Designing a minibinder against a phage SleB hydrolase

The target was a protein from an uncultured Caudovirales phage, annotated as SleB, a cell wall hydrolase involved in spore germination. Its binding site spanned helices, strands and loops, with aromatic and aliphatic side chains lying among polar and charged ones.

The target sequence, possibly a single domain: MTNRQLAILASTLLGGLVVHSEIRMGRLEDQIMELKKEIFKLEHKMDDIVQTNETVKYSKKDLECLVKNIYYEAGIEDQRGKFAVGHITLNRLKTGYWGKTICDVVYAKAQFSWTLKKKLPKPDPTVWAQSEQIALDILNGHRVHGLKKSLFYHATYIKDPKWVDRTHEVGQIGRHVFYNRAKGSNLYI

The starting design, a three-helix binder of 64 residues: MDKEEAKAVYDAWVEATGNVSVANLMEYLKKNDPELYEGFLEYLNRAMEETQGPAARKAFGRDQ

Co-folded model of the target and the binder:
């Protein structure tokens, strides 16, 4: 069956129950168009957020530290940017270089600037809830495609930072540029 | 700009706006105080080298 044949069949099945209203038929046509757009996206979309089997056991404190890092480090980023910060946090945990717990990683000296502020603004409840759900998703194995070996990023307004190696640049997500570790480095993930 | 000056700028920004985003601070400074923007950016470059450099050199195989 072609995609056009599938679309005709779907329209027939959906429309067969709506016999009394041209307004309802117009709405069904809109729904079919939106479904065709979604089918096209699914056929050609690269999933940026993928489910893996890398679940992480966590305490209430681990969750709190991860949510704070996502919120305060990436609160203005879209969902993909928030996932990216959470993913980097867990990648750093895997290395052991920044500590043995999520909180050790988040509060490692001078790694996330928001941790230096003694008083933090009251969180926006909507953005906090989004950050909490993303933290839970990450702990349950959701990861950003392409960031499996990524340990570093910088804001796009930082030009030519000397501490990165551009041959290991992954790409830009939101307003940040991400970098993978070199194959065979001493910082294993 | 030195570390204490940068901290003062950042703390004033957070106090005035409730926003902890350095990116939003940099956008504001670029528009409203270009001289302070350049000073803060220069500090950020040095600070990131100091804070990220050691681990990054290990991660990129440049620890030698």
């Amino acid at each position: 069956m072609t995609n056009r044949q599938l679309a005709i069949l779907a329209s027939t099945l959906l429309g067969g129950l709506v016999v009394h209203s041209e307004i309802r038929m117009g709405r069904l046509e809109d729904q079919i168009m939106e479904l065709k757009k979604e089918i096209f996206k699914l056929e050609h979309k690269m999933d940026d957020i993928v489910q893996t089997n890398e679940t992480v056991k966590y305490s209430k404190k681990d969750l709190e530290c991860l949510v704070k890092n996502i919120y305060y480090e990436a609160g203005i980023e879209d969902q993909r940017g928030k996932f990216a910060v959470g993913h980097i946090t867990l990648n750093r945990l895997k290395t052991g270089y920044w500590g043995k717990t999520i909180c050790d990683v988040v509060y490692a000296k001078a790694q996330f600037s928001w941790t230096l502020k003694k008083k933090l603004p009251k969180p926006d409840p909507t953005v906090w809830a989004q950050s909490e759900q993303i933290a839970l998703d990450i702990l349950n194995g959701h990861r950003v495609h392409g960031l499996k070996k990524s340990l570093f990023y910088h804001a796009t307004y930082i030009k030519d930072p000397k501490w990165v190696d551009r041959t290991h640049e992954v790409g830009q997500i939101g307003r940040h540029v991400f970098y993978n570790r070199a194959k065979g480095s001493n910082l294993y993930i | 700009m030195d570390k204490e000056e940068a901290k003062a700028v950042y703390d004033a920004w957070v106090e005035a706006t409730g926003n902890v985003s350095v990116a939003n601070l940099m956008e504001y400074l670029k528009k409203n105080d270009p001289e302070l923007y350049e000073g803060f950016l220069e500090y950020l470059n040095r600070a990131m080298e100091e804070t990220q450099g050691p681990a990054a050199r290990k991660a990129f195989g440049r620890d030698q």

All structures and binding outcomes described here were computed predictions, not measurements. Each mutant carried substitutions in the binder and was compared with the best design so far, called the baseline, from which it was made.

1. The mutant with leucine in place of Met26 and glutamate in place of Lys58 was predicted to bind far less tightly than the baseline. Met26, in helix 2, had rested against target Tyr157, and Lys58, in helix 3, against target Tyr97 and Leu187. The mutant could not be placed reliably on the target. Either the branched leucine or the shorter, oppositely charged glutamate may have spoiled the fit.

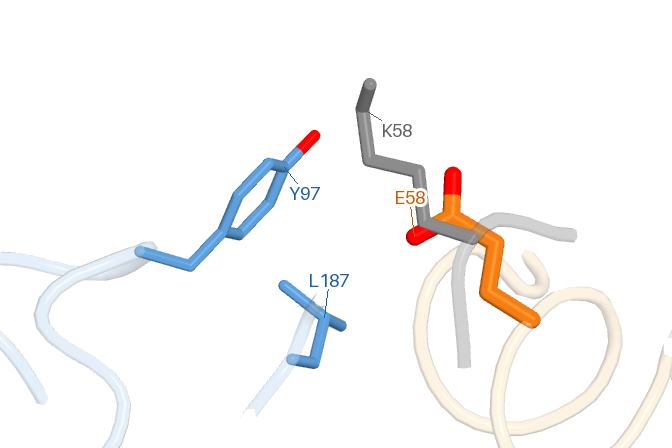
Glutamate (orange) in place of Lys58 (gray), overlaid on the earlier pose, with target Tyr97 and Leu187 in blue. Dashes in these pictures mark polar contacts in a single prediction; a bond that most other predictions lack is treated as absent in the text.

2. With threonine in place of Ser21 and isoleucine in place of Val22, the modelled grip on the target was far looser than before. Ser21, in the loop before helix 2, had lain against target Ile76, while Val22 only grazed target Ser113 and Tyr157. Each substitution added just one carbon, yet no convincing complex emerged. Crowding was a possible cause, but the contacts did not establish it.

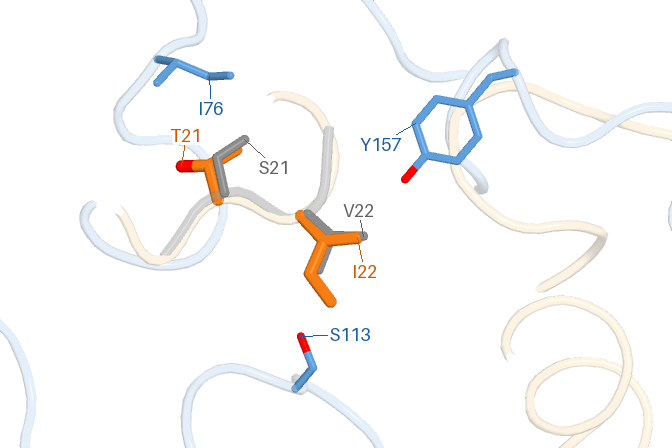
Threonine in place of Ser21 and isoleucine in place of Val22, overlaid on the earlier pose, with target Ile76, Ser113 and Tyr157.

3. Computed against the baseline, serine in place of Asn19 with lysine in place of Arg62 was positive for binding. Position 19 had no lasting contact in either form. Arg62, in the binder's tail, had hydrogen-bonded to the backbone of target Lys162 and Val164; lysine instead lay against target Asp165 and formed a salt bridge with it. This charge pairing offered a plausible explanation, although it was not tested alone. Both substitutions were carried forward.

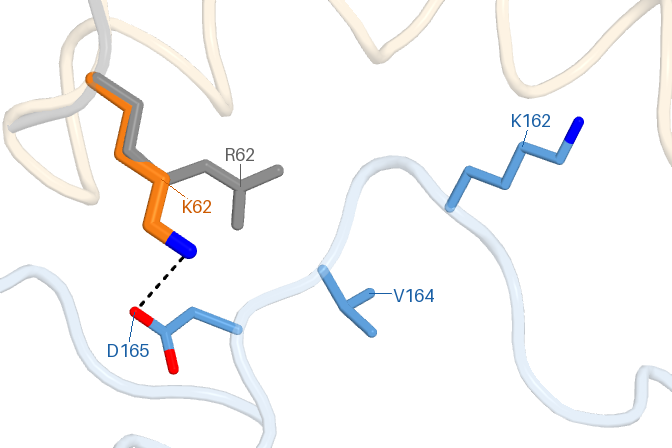
Lysine in place of Arg62, with target Lys162, Val164 and Asp165.

4. After glutamate was put in place of Ala55 and proline in place of Ala59, the binder was predicted to hold on far more loosely than the baseline. Ala55 had nestled against target Tyr97, Trp98 and Phe152. Ala59 had touched target Phe152, Arg181 and Leu187, its backbone hydrogen-bonding to target Ala182 and Ser185. No dependable bound arrangement remained. Burying a charge is costly and proline disrupts helices, so either could have been responsible.

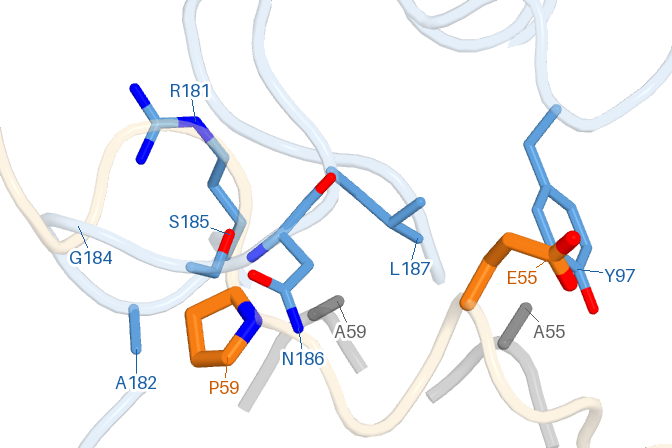
Glutamate in place of Ala55 and proline in place of Ala59, overlaid on the earlier pose, with target Tyr97, Arg181, Ala182, Ser185 and Leu187.

5. The mutant with methionine in place of Leu44 and leucine in place of Lys62 was expected to bind far less tightly than the baseline. Leu44 had sat against target Ile158, and Lys62 had paired with target Asp165. The mutant's position on the target was uncertain. Leucine cannot form a salt bridge, which may explain the loss, though the more flexible methionine could also have contributed.

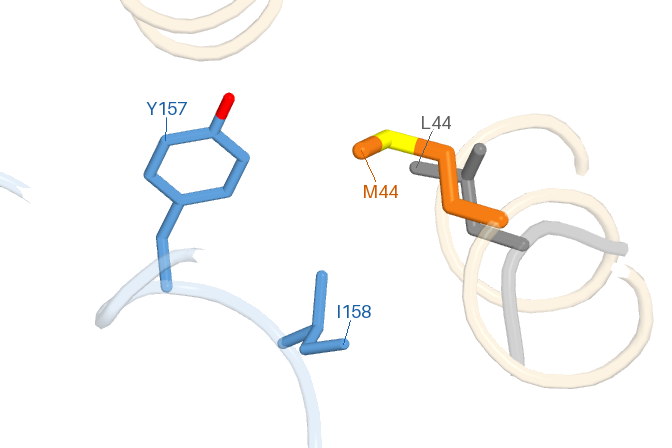
Methionine in place of Leu44, with target Tyr157 and Ile158.

6. With valine in place of Ala55 and tyrosine in place of Ala56, the predicted grip was far looser than before. Between them, the alanines had fitted against target Tyr97, Trp98, Phe152 and Trp163. The binder now sat differently, with Val55 brushing target Gln133 and Tyr56 resting on target Ala129. The move suggested that the original aromatic surface had no room for the larger pair.

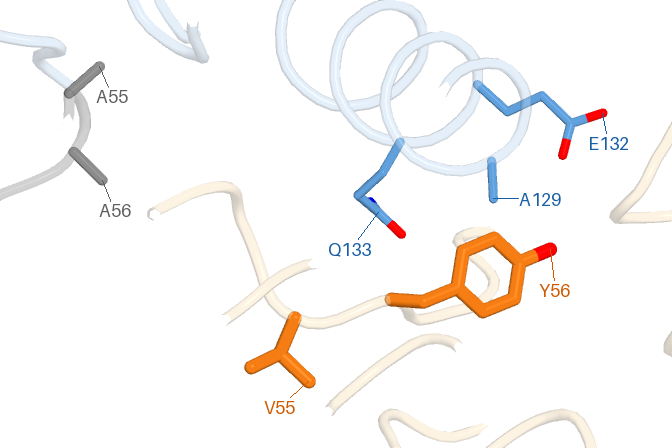
Valine in place of Ala55 and tyrosine in place of Ala56, with the old binder overlaid on the new pose beside target Ala129, Glu132 and Gln133.

7. Leucine in place of Asn24 was computed to be positive for binding relative to the baseline. The asparagine, in helix 2, had hydrogen-bonded to target Arg175, whereas leucine settled against target Ile76. An exposed hydrogen bond competes with water, so covering a nonpolar side chain was probably worth more here. Leu24 joined Ser19 and Lys62 in the baseline.

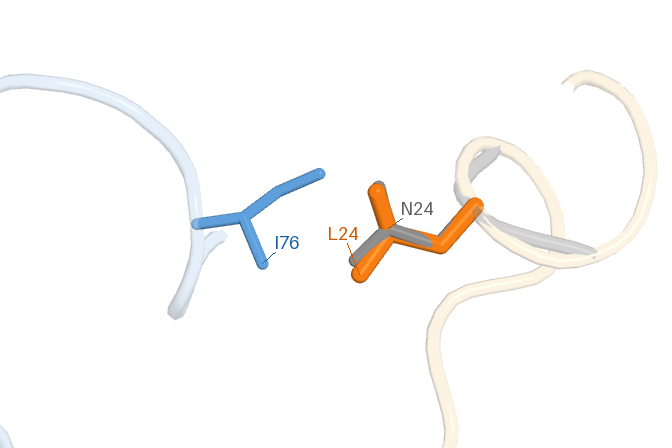
Leucine in place of Asn24, with the old binder overlaid on the new pose beside target Ile76.

8. After methionine was put in place of Leu41 and histidine in place of Phe60, the modelled binder held on far more loosely than the baseline. Leu41 had contacted target Tyr157, while Phe60 had lain among target Val164, Asp165, His168 and Tyr179. The mutant had no well-defined placement. The smaller, more polar histidine ring may have suited that pocket poorly, but its effect could not be separated from methionine's.

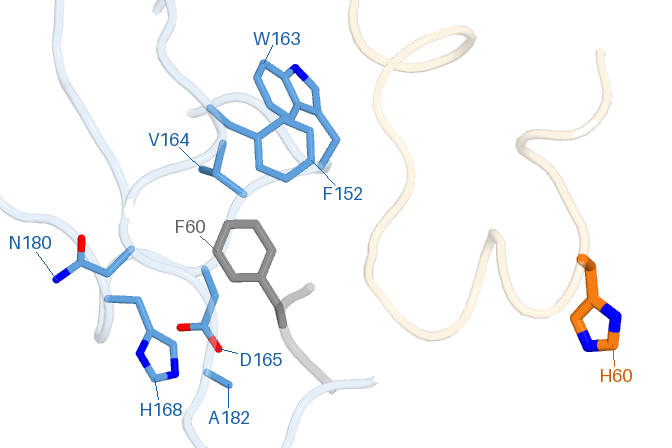
Histidine in place of Phe60, overlaid on the earlier pose, with target Phe152, Trp163, Val164, Asp165 and His168.

9. The mutant with histidine in place of Tyr37 and methionine in place of Phe60 was predicted to bind less tightly than the baseline. Position 37 lost a glancing contact with target Tyr157. Met60 still met target Asp165, His168 and Tyr179, but exchanged target Val164 for Trp163. Elsewhere, binder Gln52, Ala55 and Lys58 lost their packing against target Trp163, Trp98 and Tyr97, respectively. Methionine thus occupied the pocket, but helix 3 seemed less well seated.

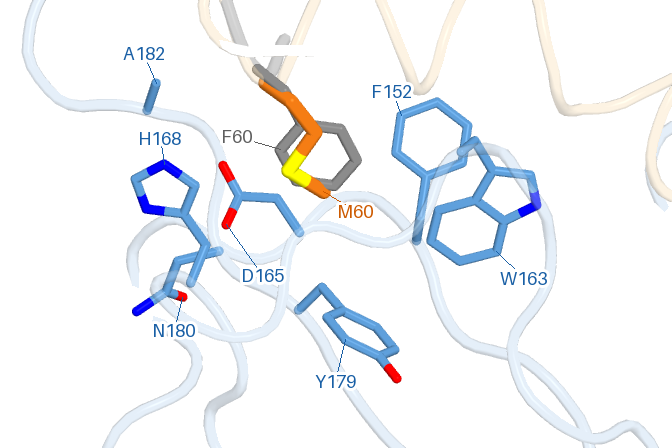
Methionine in place of Phe60, with target Trp163, Asp165, His168 and Tyr179.

10. With leucine in place of Asp33 and phenylalanine in place of Ala55, the computed grip was far looser than before. Asp33 had occupied a loop without regular target contact, whereas Ala55 had faced target Tyr97, Trp98 and Phe152. No trustworthy complex was obtained. A ring forced into the space of a methyl group was the likelier cause, although an effect on the loop remained possible.

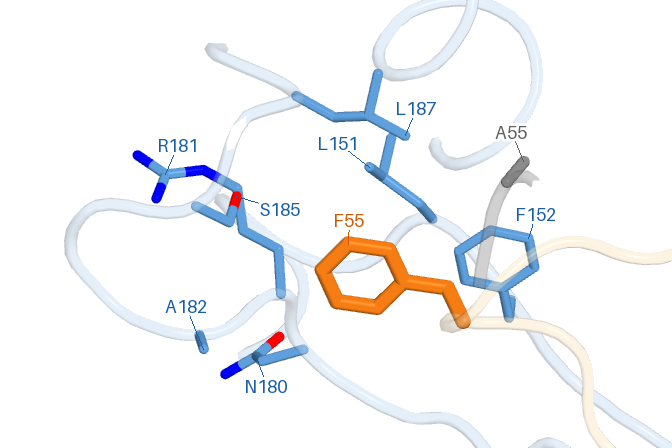
Phenylalanine in place of Ala55, overlaid on the earlier pose, with target Leu151, Phe152, Arg181 and Leu187.

11. Computed against the baseline, valine in place of Gly61 was strongly negative for binding. The glycine, just beyond helix 3, had only skimmed target Ala182 and Ser185, so its contacts did not explain why the mutant lacked a reliable binding position. Glycine can adopt backbone angles that are unfavorable for valine, and the turn out of the helix may have required them.

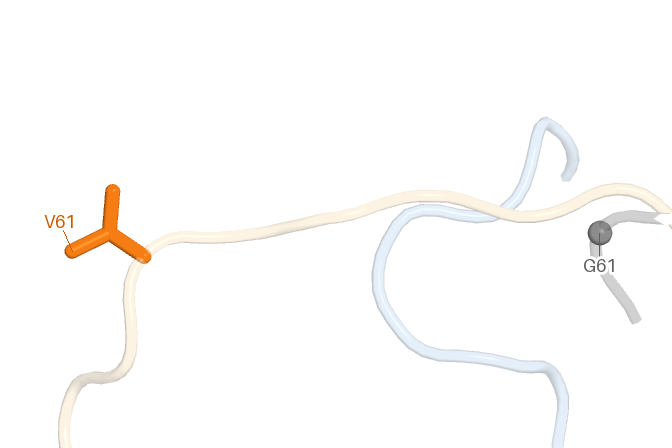
Valine in place of Gly61, overlaid on the earlier pose, with no target residue near enough to be drawn.

12. After aspartate was put in place of Ala12, the binder was predicted to hold on about as tightly as the baseline. Neither residue at this helix 1 position touched the target consistently, so the new charge presumably had little to gain or disturb. Alanine was retained.

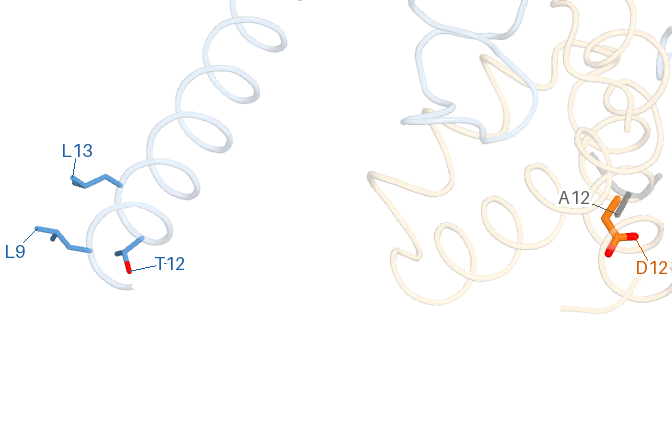
Aspartate in place of Ala12, with target Leu9, Thr12 and Leu13.

13. The mutant with glycine in place of Ala55 was expected to bind far less tightly than the baseline. It lacked the methyl group that had met target Tyr97, Trp98 and Phe152, and could not be positioned with confidence. Glycine probably both left a gap and destabilized the helix. Together with the paired mutants carrying glutamate, valine or phenylalanine here, this suggested a space closely matched to alanine.

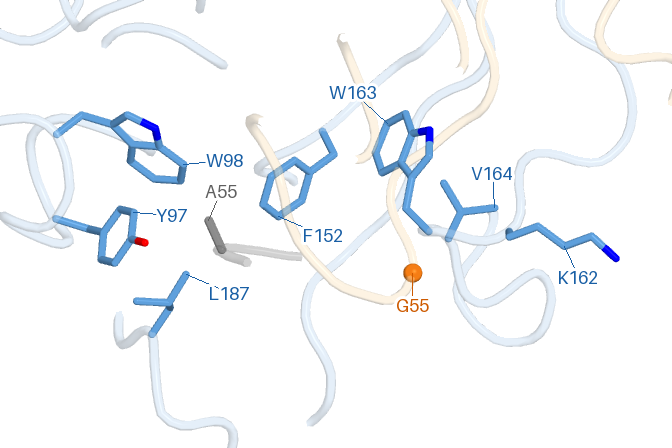
Glycine in place of Ala55, overlaid on the earlier pose, with target Tyr97, Trp98, Phe152 and Trp163.

14. With serine in place of Glu5, the modelled grip was about as tight as before. Neither side chain, near the start of helix 1, maintained a target contact in this comparison, which was consistent with the small consequence of removing the charge. The baseline kept its glutamate.

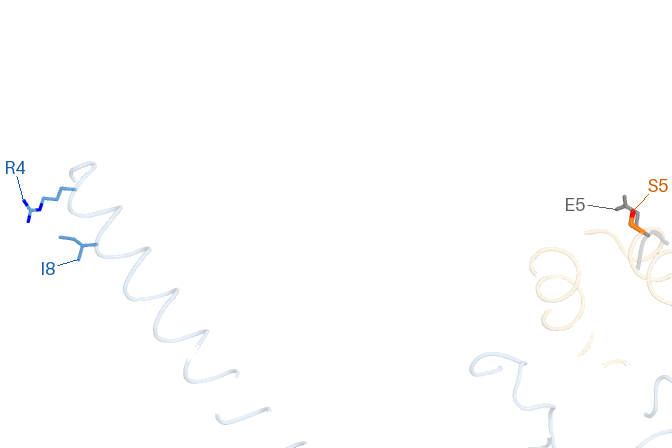
Serine in place of Glu5, with target Arg4 and Ile8.

15. Serine in place of Val20 with phenylalanine in place of Met26 was computed to be strongly negative for binding relative to the baseline. Val20 had rested on target Tyr72 and Pro121, and Met26 on target Tyr157. No clear binding mode survived. Serine may have been too small to preserve the loop's contacts, or phenylalanine too bulky and rigid. Both replacements of Met26 had accompanied large losses, but neither was made alone.

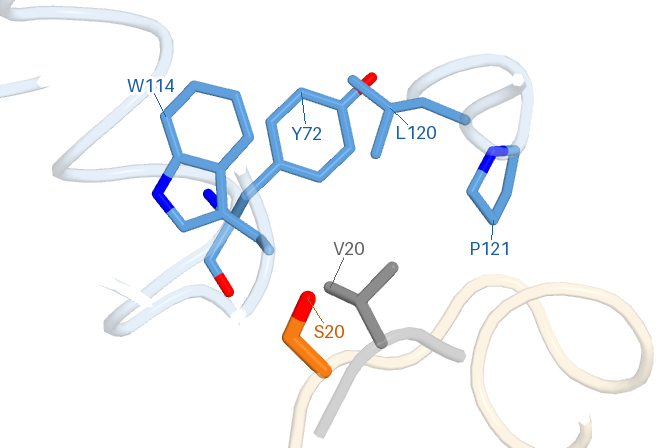
Serine in place of Val20, overlaid on the earlier pose, with target Tyr72, Trp114, Leu120 and Pro121.

16. After asparagine was put in place of Val20 and glutamate in place of Met48, the binder was predicted to hold on more tightly than the baseline. Asn20 stayed against target Pro121 and hydrogen-bonded to the backbone of target Tyr72. Glu48 kept methionine's packing against target Ile158 and Trp163, exchanged target His154 for Pro161, and added a hydrogen bond to the tryptophan. Both polar side chains therefore found partners while still packing, which may explain their joint benefit. Elsewhere, binder Val22 and Ala23 settled against target Tyr157, and binder Asn45 hydrogen-bonded to the backbone of target Lys159. Binder Asp11 and Val14 lost contact with target Lys117, as did binder Phe60 with target Val164. Both substitutions were carried forward.

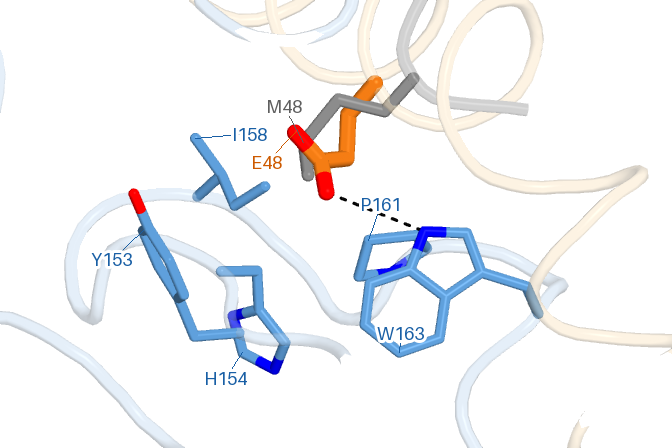
Glutamate in place of Met48, with target His154, Ile158, Pro161 and Trp163.

17. The mutant with asparagine in place of Leu24 and leucine in place of Glu27 was predicted to bind less tightly than the baseline. Asn24 scarcely reached target Ile76, which leucine had covered, and Leu27 lost glutamate's faint contact with target Arg175. The result agreed with the advantage of Leu24 in mutant 7, although position 27 may have shared in the loss.

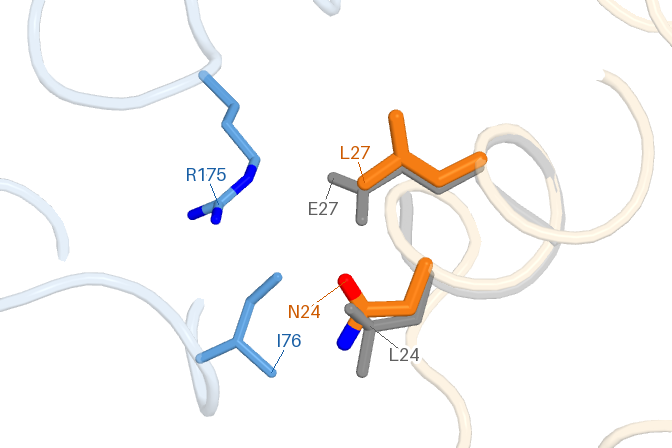
Asparagine in place of Leu24 and leucine in place of Glu27, with target Ile76 and Arg175.

The best design overall was mutant 16, which carried Ser19, Asn20, Leu24, Glu48 and Lys62. It was predicted to bind far better than the starting design, and its interface was modelled with confidence.

Its sequence: MDKEEAKAVYDAWVEATGSNSVALLMEYLKKNDPELYEGFLEYLNRAEEETQGPAARKAFGKDQ

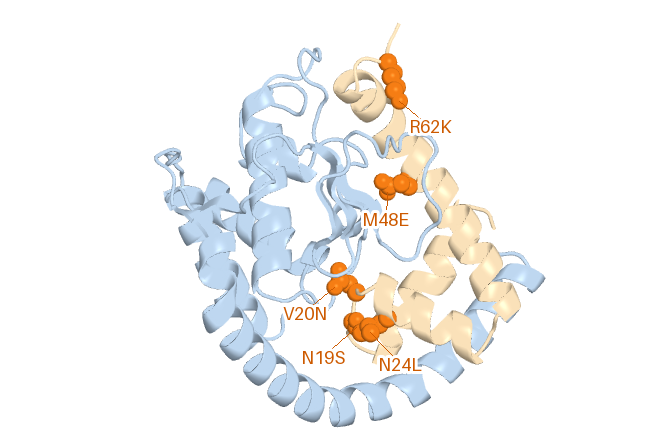
The final complex, with the target pale blue, the binder pale orange and side chains that differ from the start as orange spheres.

For this target, the predictions favored a helix seated closely on the aromatic surface of target Tyr97, Trp98, Phe152 and Trp163. That fit used alanines at binder positions 55, 56 and 59, with the firmest evidence at 55, followed by a pocket-filling phenylalanine at 60 and glycine at 61. Nonpolar contacts extended the interface, with binder Leu24 on target Ile76, Met26 on target Tyr157, and Leu41 and Leu44 on target Ile158.

Polar side chains were favored where they had a partner and could also pack: asparagine at 20 for the backbone of target Tyr72, glutamate at 48 for target Trp163, and lysine at 62 for target Asp165, although each arrived with another substitution. Binder Glu5 and Ala12 reached the target's N-terminal helix in the final model, but earlier substitutions there had made little difference. The predictions argued against enlarging the close-fitting alanines, putting glycine or proline among them, replacing Phe60 or Gly61, and giving up the positive charge at binder position 62.